Q: The target is a MULE transposase domain-containing protein from Sesamum.

Target sequence: MLEVSATEQYALLWDYADEIKRSNSGSTVILGTEQEGGQNMFDKFYVCLQALKLNFLNGCRPVICVDGCHLKGAYGGVLLSAVSIDPNNNFFPICYAVVMKEDKDTWDWFLTLLKMDLRVDECGPMNFISDK

Starting nanobody: QVQLQESGGGLVQAGGSLRLSCAASGSDFIILIMGWYRQAPGKEREFVAAIDIVGIANYADSVKGRFTISRDNAKNTVYLQMNSLKPEDTAVYYCAVAFFGEGPYAYWGQGTQVTVSS

The two are predicted to dock like this:
Amino acid sequence: MLEVSATEQYALLWDYADEIKRSNSGSTVILGTEQEGGQNMFDKFYVCLQALKLNFLNGCRPVICVDGCHLKGAYGGVLLSAVSIDPNNNFFPICYAVVMKEDKDTWDWFLTLLKMDLRVDECGPMNFISDK
Amino acid sequence: QVQLQESGGGLVQAGGSLRLSCAASGSDFIILIMGWYRQAPGKEREFVAAIDIVGIANYADSVKGRFTISRDNAKNTVYLQMNSLKPEDTAVYYCAVAFFGEGPYAYWGQGTQVTVSS
């Protein structure tokens, strides 16, 4: 494997995550890796911007629609997304994740992070809607 | 074999504009993040801008408001629109990408020179 330098091996992912957190205090960026064949592989990526989270909590209905969309490509991942409905009945995006495949474990992972970010256990009843 | 091809650099007067492009090829994996770094002579490479797969972007403070990053997922290409250029923007600009499903390494382009004269 050709590397630019040891100090630059992870620069882009860390700089992206650090800059989001720096300029959007309260935002969550989670990078997950797993061992496959003795190598670490990116298999999970979650982003929830603080501004979107706050707008949901302050103005949207307590309804969250979740959906998975296969990304293009022979070895593509799945985009998991969460949206709500604002007072004008328009879809309002909250957060997203990219995972290797759509299954119970990846959905449990995504929904756990989403519930923690939105502090669902500190709010009143929340409805989750899915077509799965 | 991952290959990154930057273009669009050159010489421009202060206050001018340039648009950099970088096309990625050689992998079937999804590109999670695309970004730009720059390196002036005698200085360390520094972060400029990055954009994720859904279009969320962030910028270094020194370029915020002047530079705009965008990507075309169908072409696996990232762009950097640089407006209101200053002499301190003079550097070699490097494209970088991170793939989903591969190791956590960034892949780097060869760089393109941007020179801003006063």
């Amino acid at each position: 494997m050709l590397e630019v330098s040891a100090t630059e091996q992870y620069a882009l992912l860390w700089d992206y995550a650090d800059e989001i957190k720096r300029s959007n205090s309260g935002s969550t960026v989670i990078l997950g890796t797993e061992q496959e064949g003795g190598q670490n592989m990116f298999d999970k990526f979650y982003v929830c911007l603080q501004a979107l989270k706050l707008n949901f909590l302050n103005g949207c209905r307590p309804v969250i629609c979740v959906d998975g969309c296969h990304l293009k490509g022979a070895y593509g991942g799945v985009l998991l997304s969460a949206v709500s409905i604002d007072p004008n009945n328009n879809f309002f995006p909250i957060c997203y994740a990219v995972v290797m495949k759509e299954d119970k474990d990846t959905w449990d992972w995504f929904l756990t992070l989403l519930k923690m970010d939105l502090r669902v256990d500190e709010c009143g009843p929340m409805n989750f809607i899915s077509d799965k | 074999q991952v290959q990154l091809q930057e273009s669009g650099g050159g010489l421009v007067q202060a206050g001018g504009s340039l648009r950099l492009s970088c096309a990625a090829s050689g992998s079937d994996f999804i590109i999670l993040i695309m970004g730009w770094y720059r390196q002036a002579p005698g200085k360390e490479r520094e972060f400029v801008a990055a954009i994720d797969i859904v279009g969320i972007a962030n910028y270094a403070d020194s370029v915020k408001g002047r530079f705009t990053i965008s990507r075309d997922n169908a072409k696996n290409t990232v762009y950097l629109q640089m407006n209101s250029l200053k002499p301190e923007d003079t550097a070699v600009y490097y494209c970088a990408v991170a793939f989903f499903g591969e190791g956590p390494y960034a892949y780097w382009g060869q760089g393109t020179q941007v020179t801003v004269s006063s």

All structures and binding effects here are computed predictions, untested by experiment.

Do tyrosine in place of the binder's Phe29, threonine in place of Ile53, alanine in place of Gly103 and tryptophan in place of Tyr105 compromise binding?

A: No, predicted binding is about level, so the start remains the working design. Trp105 trades target Gln9 for Tyr10, Asn40 and Phe42, while the smaller Thr53 loses target Leu71. These effects may cancel.

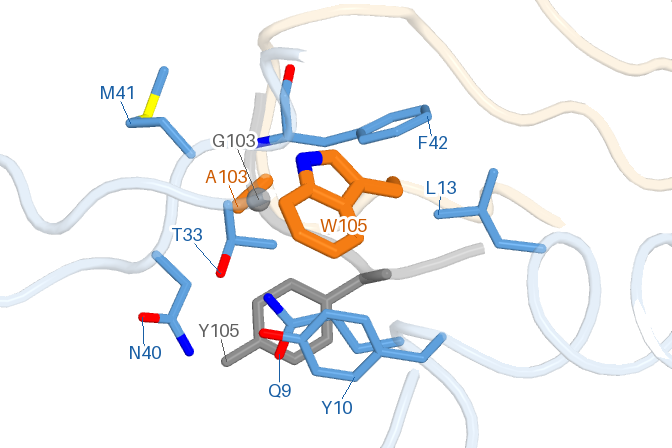
Tryptophan in place of Tyr105 and alanine in place of Gly103, with old side chains gray, new ones orange, and target residues, including Tyr10 and Phe42, blue. Here and below, any dashes link polar atoms that lie close in one sampled model; the discussion ignores those that don't recur across predictions.

Q: How does affinity compare with phenylalanine in place of Leu32, isoleucine in place of Phe100, glycine in place of Glu102 and leucine in place of Pro104?

A: Predicted affinity improves, and all four carry forward. Phe32 keeps target Phe45 and Val98 and adds Leu13 and Phe42; Leu104 also reaches Leu13. Ile100 has a narrower footprint, and Gly102 forms a backbone hydrogen bond with target Tyr75. Fuller hydrophobic packing may help, though no substitution is isolated.

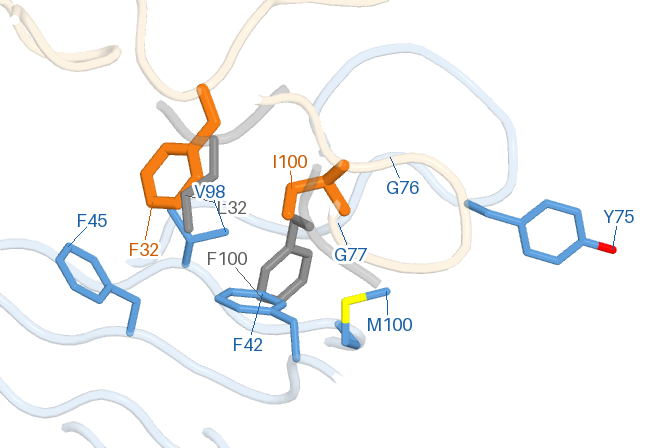
Isoleucine in place of Phe100 and phenylalanine in place of Leu32, with target Phe42, Phe45 and Met100.

Q: Are asparagine in place of Asp28, leucine in place of Val54, methionine in place of Gly102 and phenylalanine in place of Tyr105 likely to make the binder stickier?

A: No, it is predicted to be far less sticky. Crowding where Val54 meets target Leu79 and Tyr96, or lost flexibility at Gly102, could matter, but no reliable pose emerges to explain it.

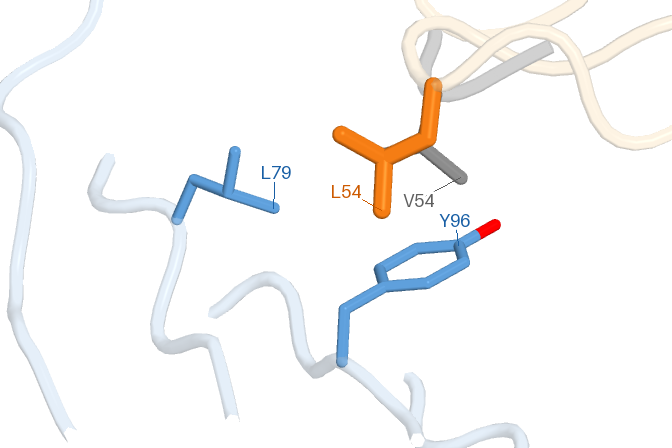
Leucine in place of Val54, with target Leu79 and Tyr96.

Q: Which direction does binding move with threonine in place of Ile30 and leucine in place of Ile53?

A: Upward in the prediction, and both join the working design. Where Ile30 simply rests against target Lys72, Thr30 hydrogen-bonds to its backbone and touches Leu71. Leu53 extends beyond target Leu71 to Leu79 and Tyr96, suggesting its branching suits this hydrophobic patch.

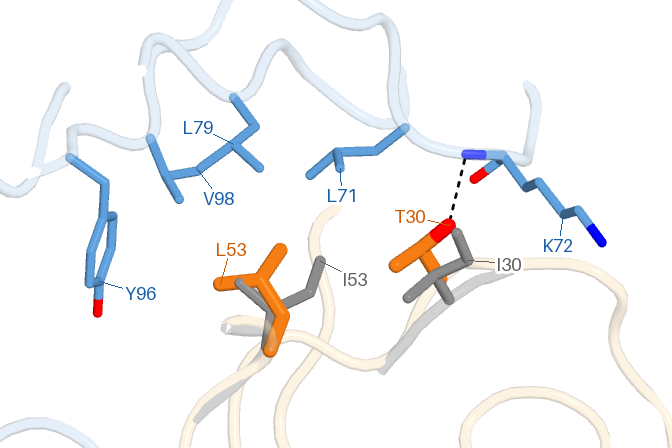
Leucine in place of Ile53 and threonine in place of Ile30, with target Leu71, Lys72 and Tyr96.

Q: Should leucine in place of Phe29 with phenylalanine in place of Tyr107 count as a gain of binding?

A: No, the predicted loss is large. Leu29 keeps target Gly73 but loses Ala74, while Phe107 picks up target Met1. These small shifts hardly explain the drop.

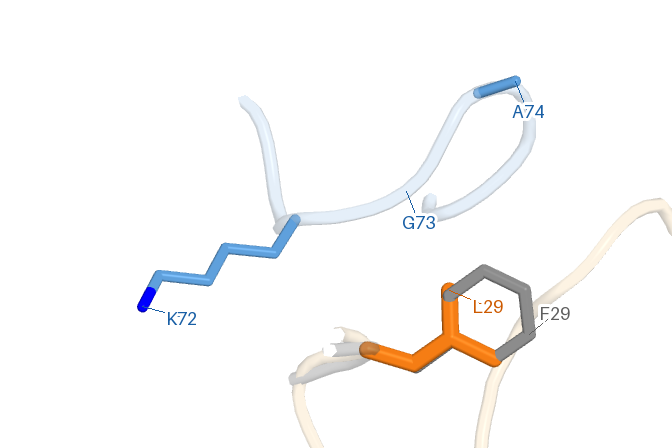
Leucine in place of Phe29, with target Gly73 and Ala74.

Q: Is it fair to say that tryptophans in place of Ala50 and Ala96 outperform the working design?

A: No, modelled binding is far weaker. Trp50 adds target Ile20 and Trp96 settles against target Leu12, but binder Phe32 loses target Leu13 and Phe42, and binder Ile33 loses Leu12. The bulky rings may wedge the surfaces apart.

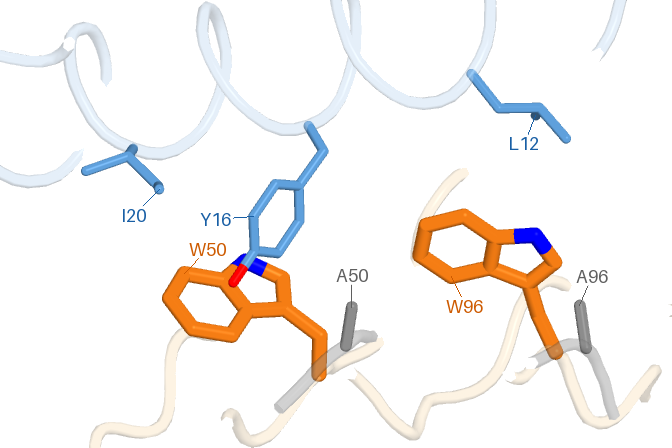
Tryptophans in place of Ala50 and Ala96, with target Leu12, Tyr16 and Ile20.

Q: Do asparagine in place of Leu53, serine in place of Tyr59 and valines in place of Ala96 and Ala98 compromise binding?

A: Yes, severely in the prediction, which yields no dependable pose. Of the replaced residues, only Leu53 makes substantial contact, so a polar amide facing target Leu71, Leu79 and Tyr96 is a plausible cause.

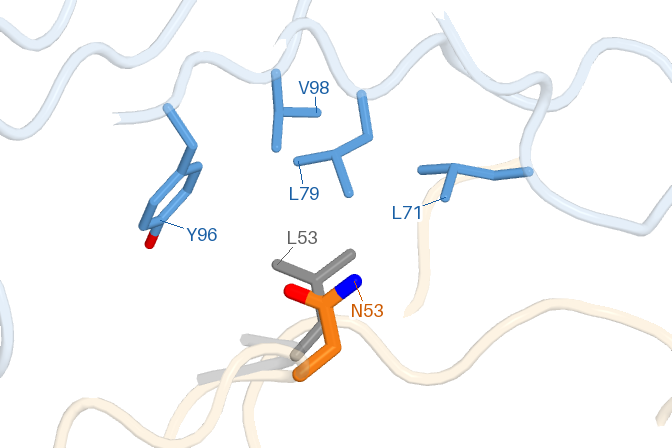
Asparagine in place of Leu53, with target Leu71, Leu79 and Tyr96.

Q: How does valine in place of Asn58 with leucine in place of Ala106 compare?

A: It is predicted to bind better and becomes the working design. Val58 gives up hydrogen bonds to target Ser23 and Asn24, keeps Glu19 and Ile20, and adds Tyr16. Leu106 reaches target Leu12 as well as Gln9. Added nonpolar contact apparently outweighs the lost bonds.

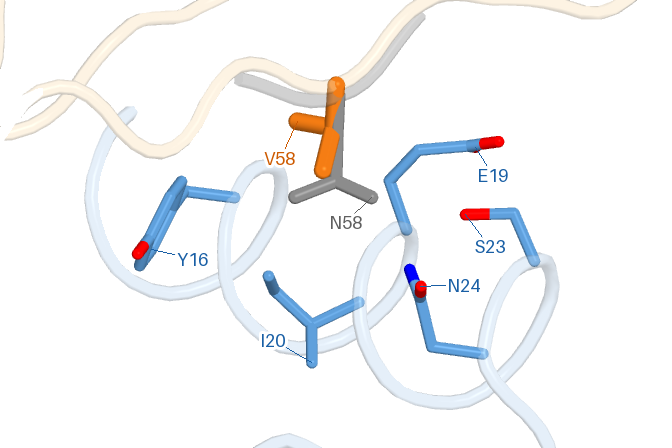
Valine in place of Asn58, with target Tyr16, Ile20 and Asn24.

Q: Would arginine in place of Leu53 and aspartate in place of Leu106 make the binder stickier?

A: No, expected binding falls steeply, and the binder's placement becomes uncertain. Both leucines touch hydrophobic target residues, including Leu71 and Leu12 respectively, where burying a charge is probably costly.

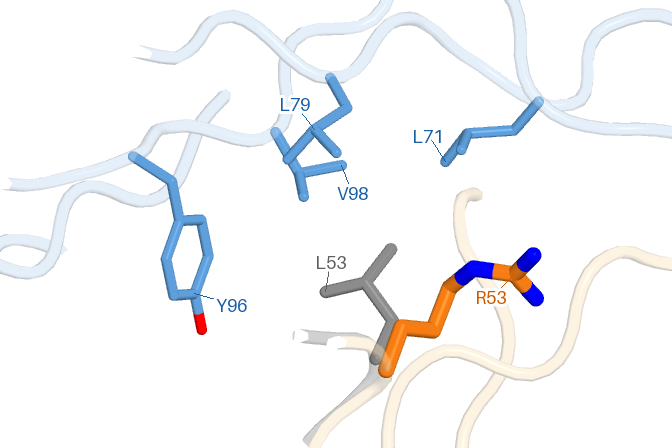
Arginine in place of Leu53, overlaid on the earlier design's pose, with target Leu71 and Tyr96.

Q: Which way does binding move with arginine in place of Gly101 and glycine in place of Leu106?

A: It stays about flat in the prediction, and neither is kept. Position 101 still only grazes target Ala74 and Tyr75. Gly106 surrenders packing against target Gln9 and Leu12, though a new salt bridge from binder Arg45 to target Glu8 may compensate.

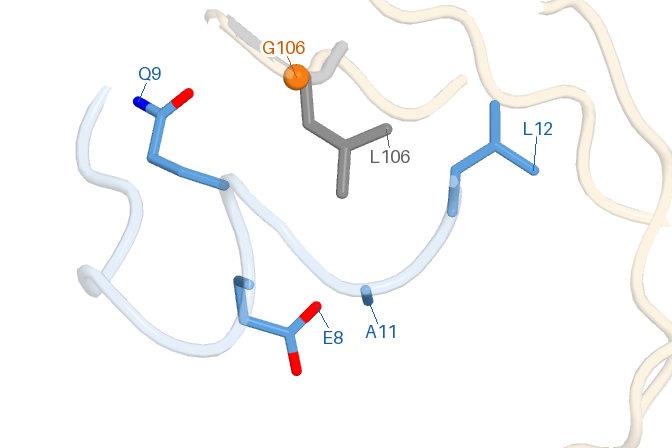
Glycine in place of Leu106, with target Gln9 and Leu12.

Q: Is methionine in place of Val58 with glutamine in place of Leu106 a gain-of-binding variant?

A: No, the computed effect is roughly neutral, so the working design stands. Both preserve the old contacts. Met58 adds target Asn24, and Gln106 hydrogen-bonds to the backbone of target Ala11 and Leu12, without evident benefit.

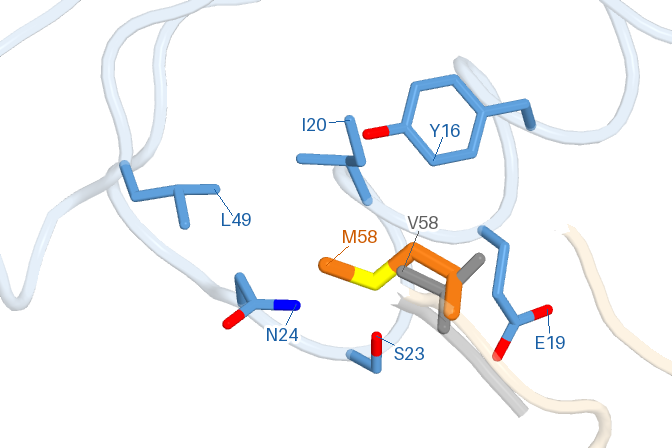
Methionine in place of Val58, with target Tyr16, Ile20 and Asn24.

Q: Does leucine in place of Phe32 with asparagine in place of Asp52 outperform the working design?

A: No, it falls far behind in predicted binding. Leu32 loses target Leu13 and Phe45. Asp52 hydrogen-bonds to target Tyr16 and Tyr96, whereas Asn52 holds only Tyr16, perhaps because a carboxylate better accepts bonds from both hydroxyls. Either substitution could be responsible.

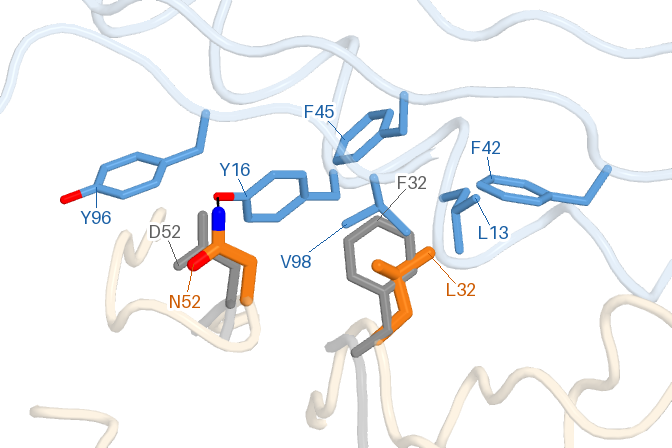
Leucine in place of Phe32 and asparagine in place of Asp52, with target Tyr16, Phe45 and Tyr96.

Q: Do alanine in place of Leu104 and lysine in place of Leu106 compromise binding?

A: Yes, modelled binding weakens. Ala104 loses target Tyr10, Leu13 and Phe42, while Lys106 retains leucine's partners and adds target Glu8. The lost hydrophobic cover at 104 seems the likelier cause.

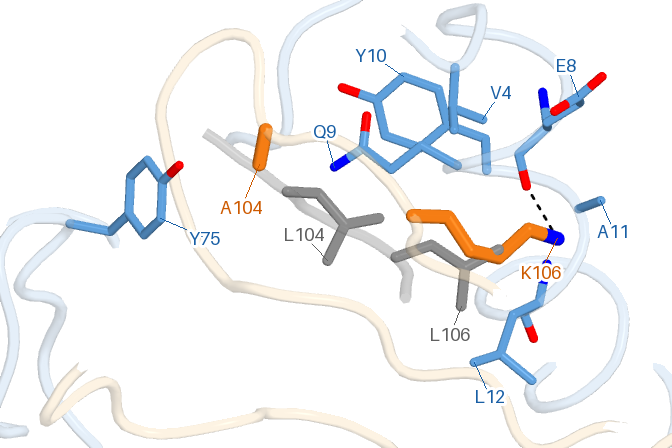
Lysine in place of Leu106 and alanine in place of Leu104, with target Glu8, Tyr10 and Leu12.

Q: How does affinity compare with tyrosine in place of Phe32, serine in place of Asp52, isoleucine in place of Leu53 and glutamate in place of Gly101?

A: Predicted affinity falls short of the working design's. Tyr32 loses target Leu13 and Phe42, Ser52 loses target Tyr96, and Ile53 merely brushes target Leu71. New hydrogen bonds from Glu101 to the backbone of target Ala74 and Tyr75 apparently cannot compensate.

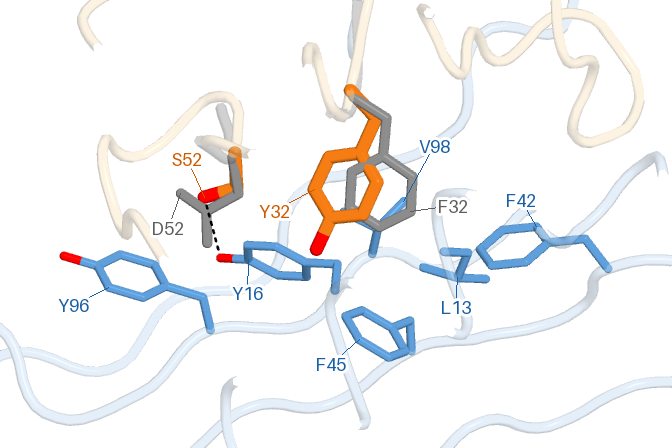
Tyrosine in place of Phe32 and serine in place of Asp52, with target Leu13, Phe42 and Tyr96.

Q: Are phenylalanine in place of Asp52 and valine in place of Ala96 likely to make it stickier?

A: No, it is expected to be less sticky. Phe52 gains target Phe45, Val47 and Val98, and Val96 meets target Leu12. However, the hydrogen bonds from 52 to both target tyrosines vanish, suggesting they matter more than extra packing.

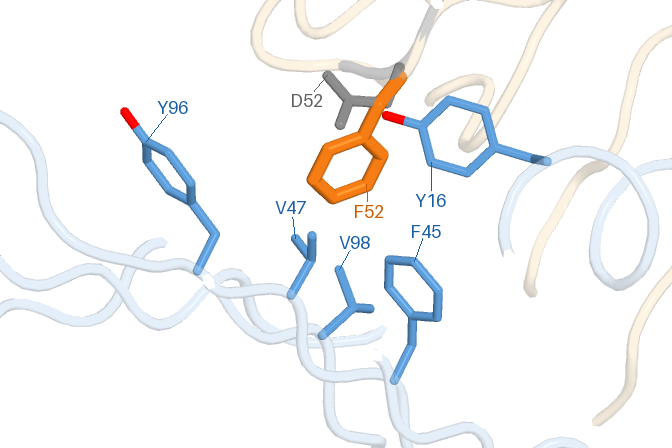
Phenylalanine in place of Asp52, with target Tyr16, Phe45 and Tyr96.

Q: Where does binding go with phenylalanines in place of Leu53 and Leu106 and asparagines in place of Tyr59 and Ile100?

A: Sharply downward in the prediction. Phe53 exchanges target Leu71, Tyr96 and Val98 for Leu79. Asn100 hydrogen-bonds to the backbone of target Gly76 but abandons Phe42 and Met100. These hydrophobic losses probably outweigh Phe106 reaching target Ala11; position 59 stays peripheral.

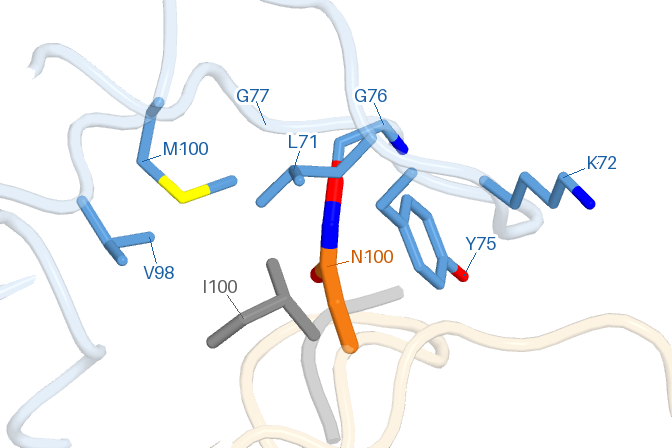
Asparagine in place of Ile100, with target Gly76 and Met100.

Q: Should serine in place of Thr30 with methionine in place of Ile56 be considered a gain?

A: No, it loses predicted binding. Ser30 still bonds to the backbone of target Lys72, but the backbone-to-backbone bond disappears, possibly loosening that loop. Met56 touches target Leu49 and Tyr96 just as isoleucine does.

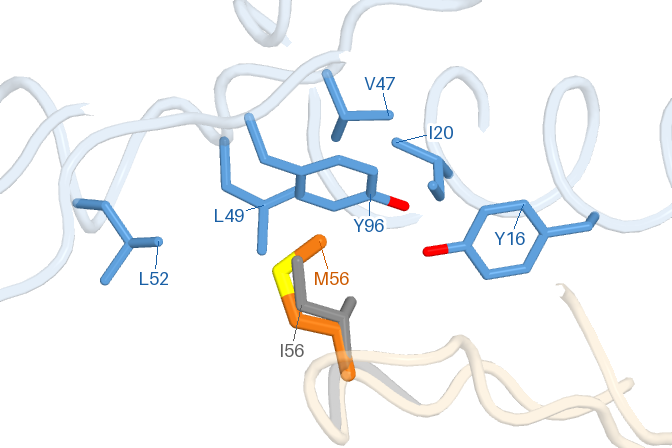
Methionine in place of Ile56, with target Leu49 and Tyr96.

Q: Which design is best overall?

A: The working design carrying Thr30, Phe32, Leu53, Val58, Ile100, Gly102, Leu104 and Leu106. It is predicted to bind far better than the start, with a confidently modelled interface.

Its sequence: QVQLQESGGGLVQAGGSLRLSCAASGSDFTIFIMGWYRQAPGKEREFVAAIDLVGIAVYADSVKGRFTISRDNAKNTVYLQMNSLKPEDTAVYYCAVAFIGGGLYLYWGQGTQVTVSS

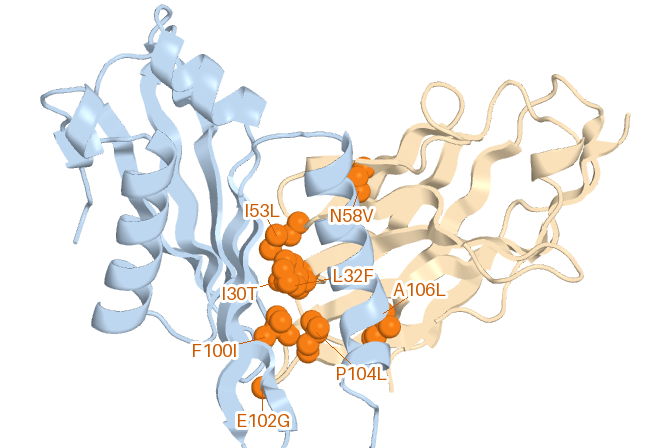
The final complex, with the target pale blue, the binder pale orange and side chains differing from the start as orange spheres.

Q: What does this target want from a binder?

A: The predictions favor fitted hydrophobic side chains around a few polar anchors, although every trial combines substitutions, so individual roles are inferred. Binder Phe32, Ile100 and Leu104 cover the target surface around Leu13 and Phe42. Leu53 suits target Leu71, Tyr96 and Val98, and valine or methionine at 58 suits target Tyr16 and Ile20.

The favored anchors are Asp52, bridging target Tyr16 and Tyr96, and Thr30 and Gly102, holding the target backbone at Lys72 and Tyr75. Position 106 appears more tolerant. The predictions discourage asparagine or arginine at 53, asparagine at 100, paired tryptophans at 50 and 96, shrinking 32 or 104, and replacing Asp52.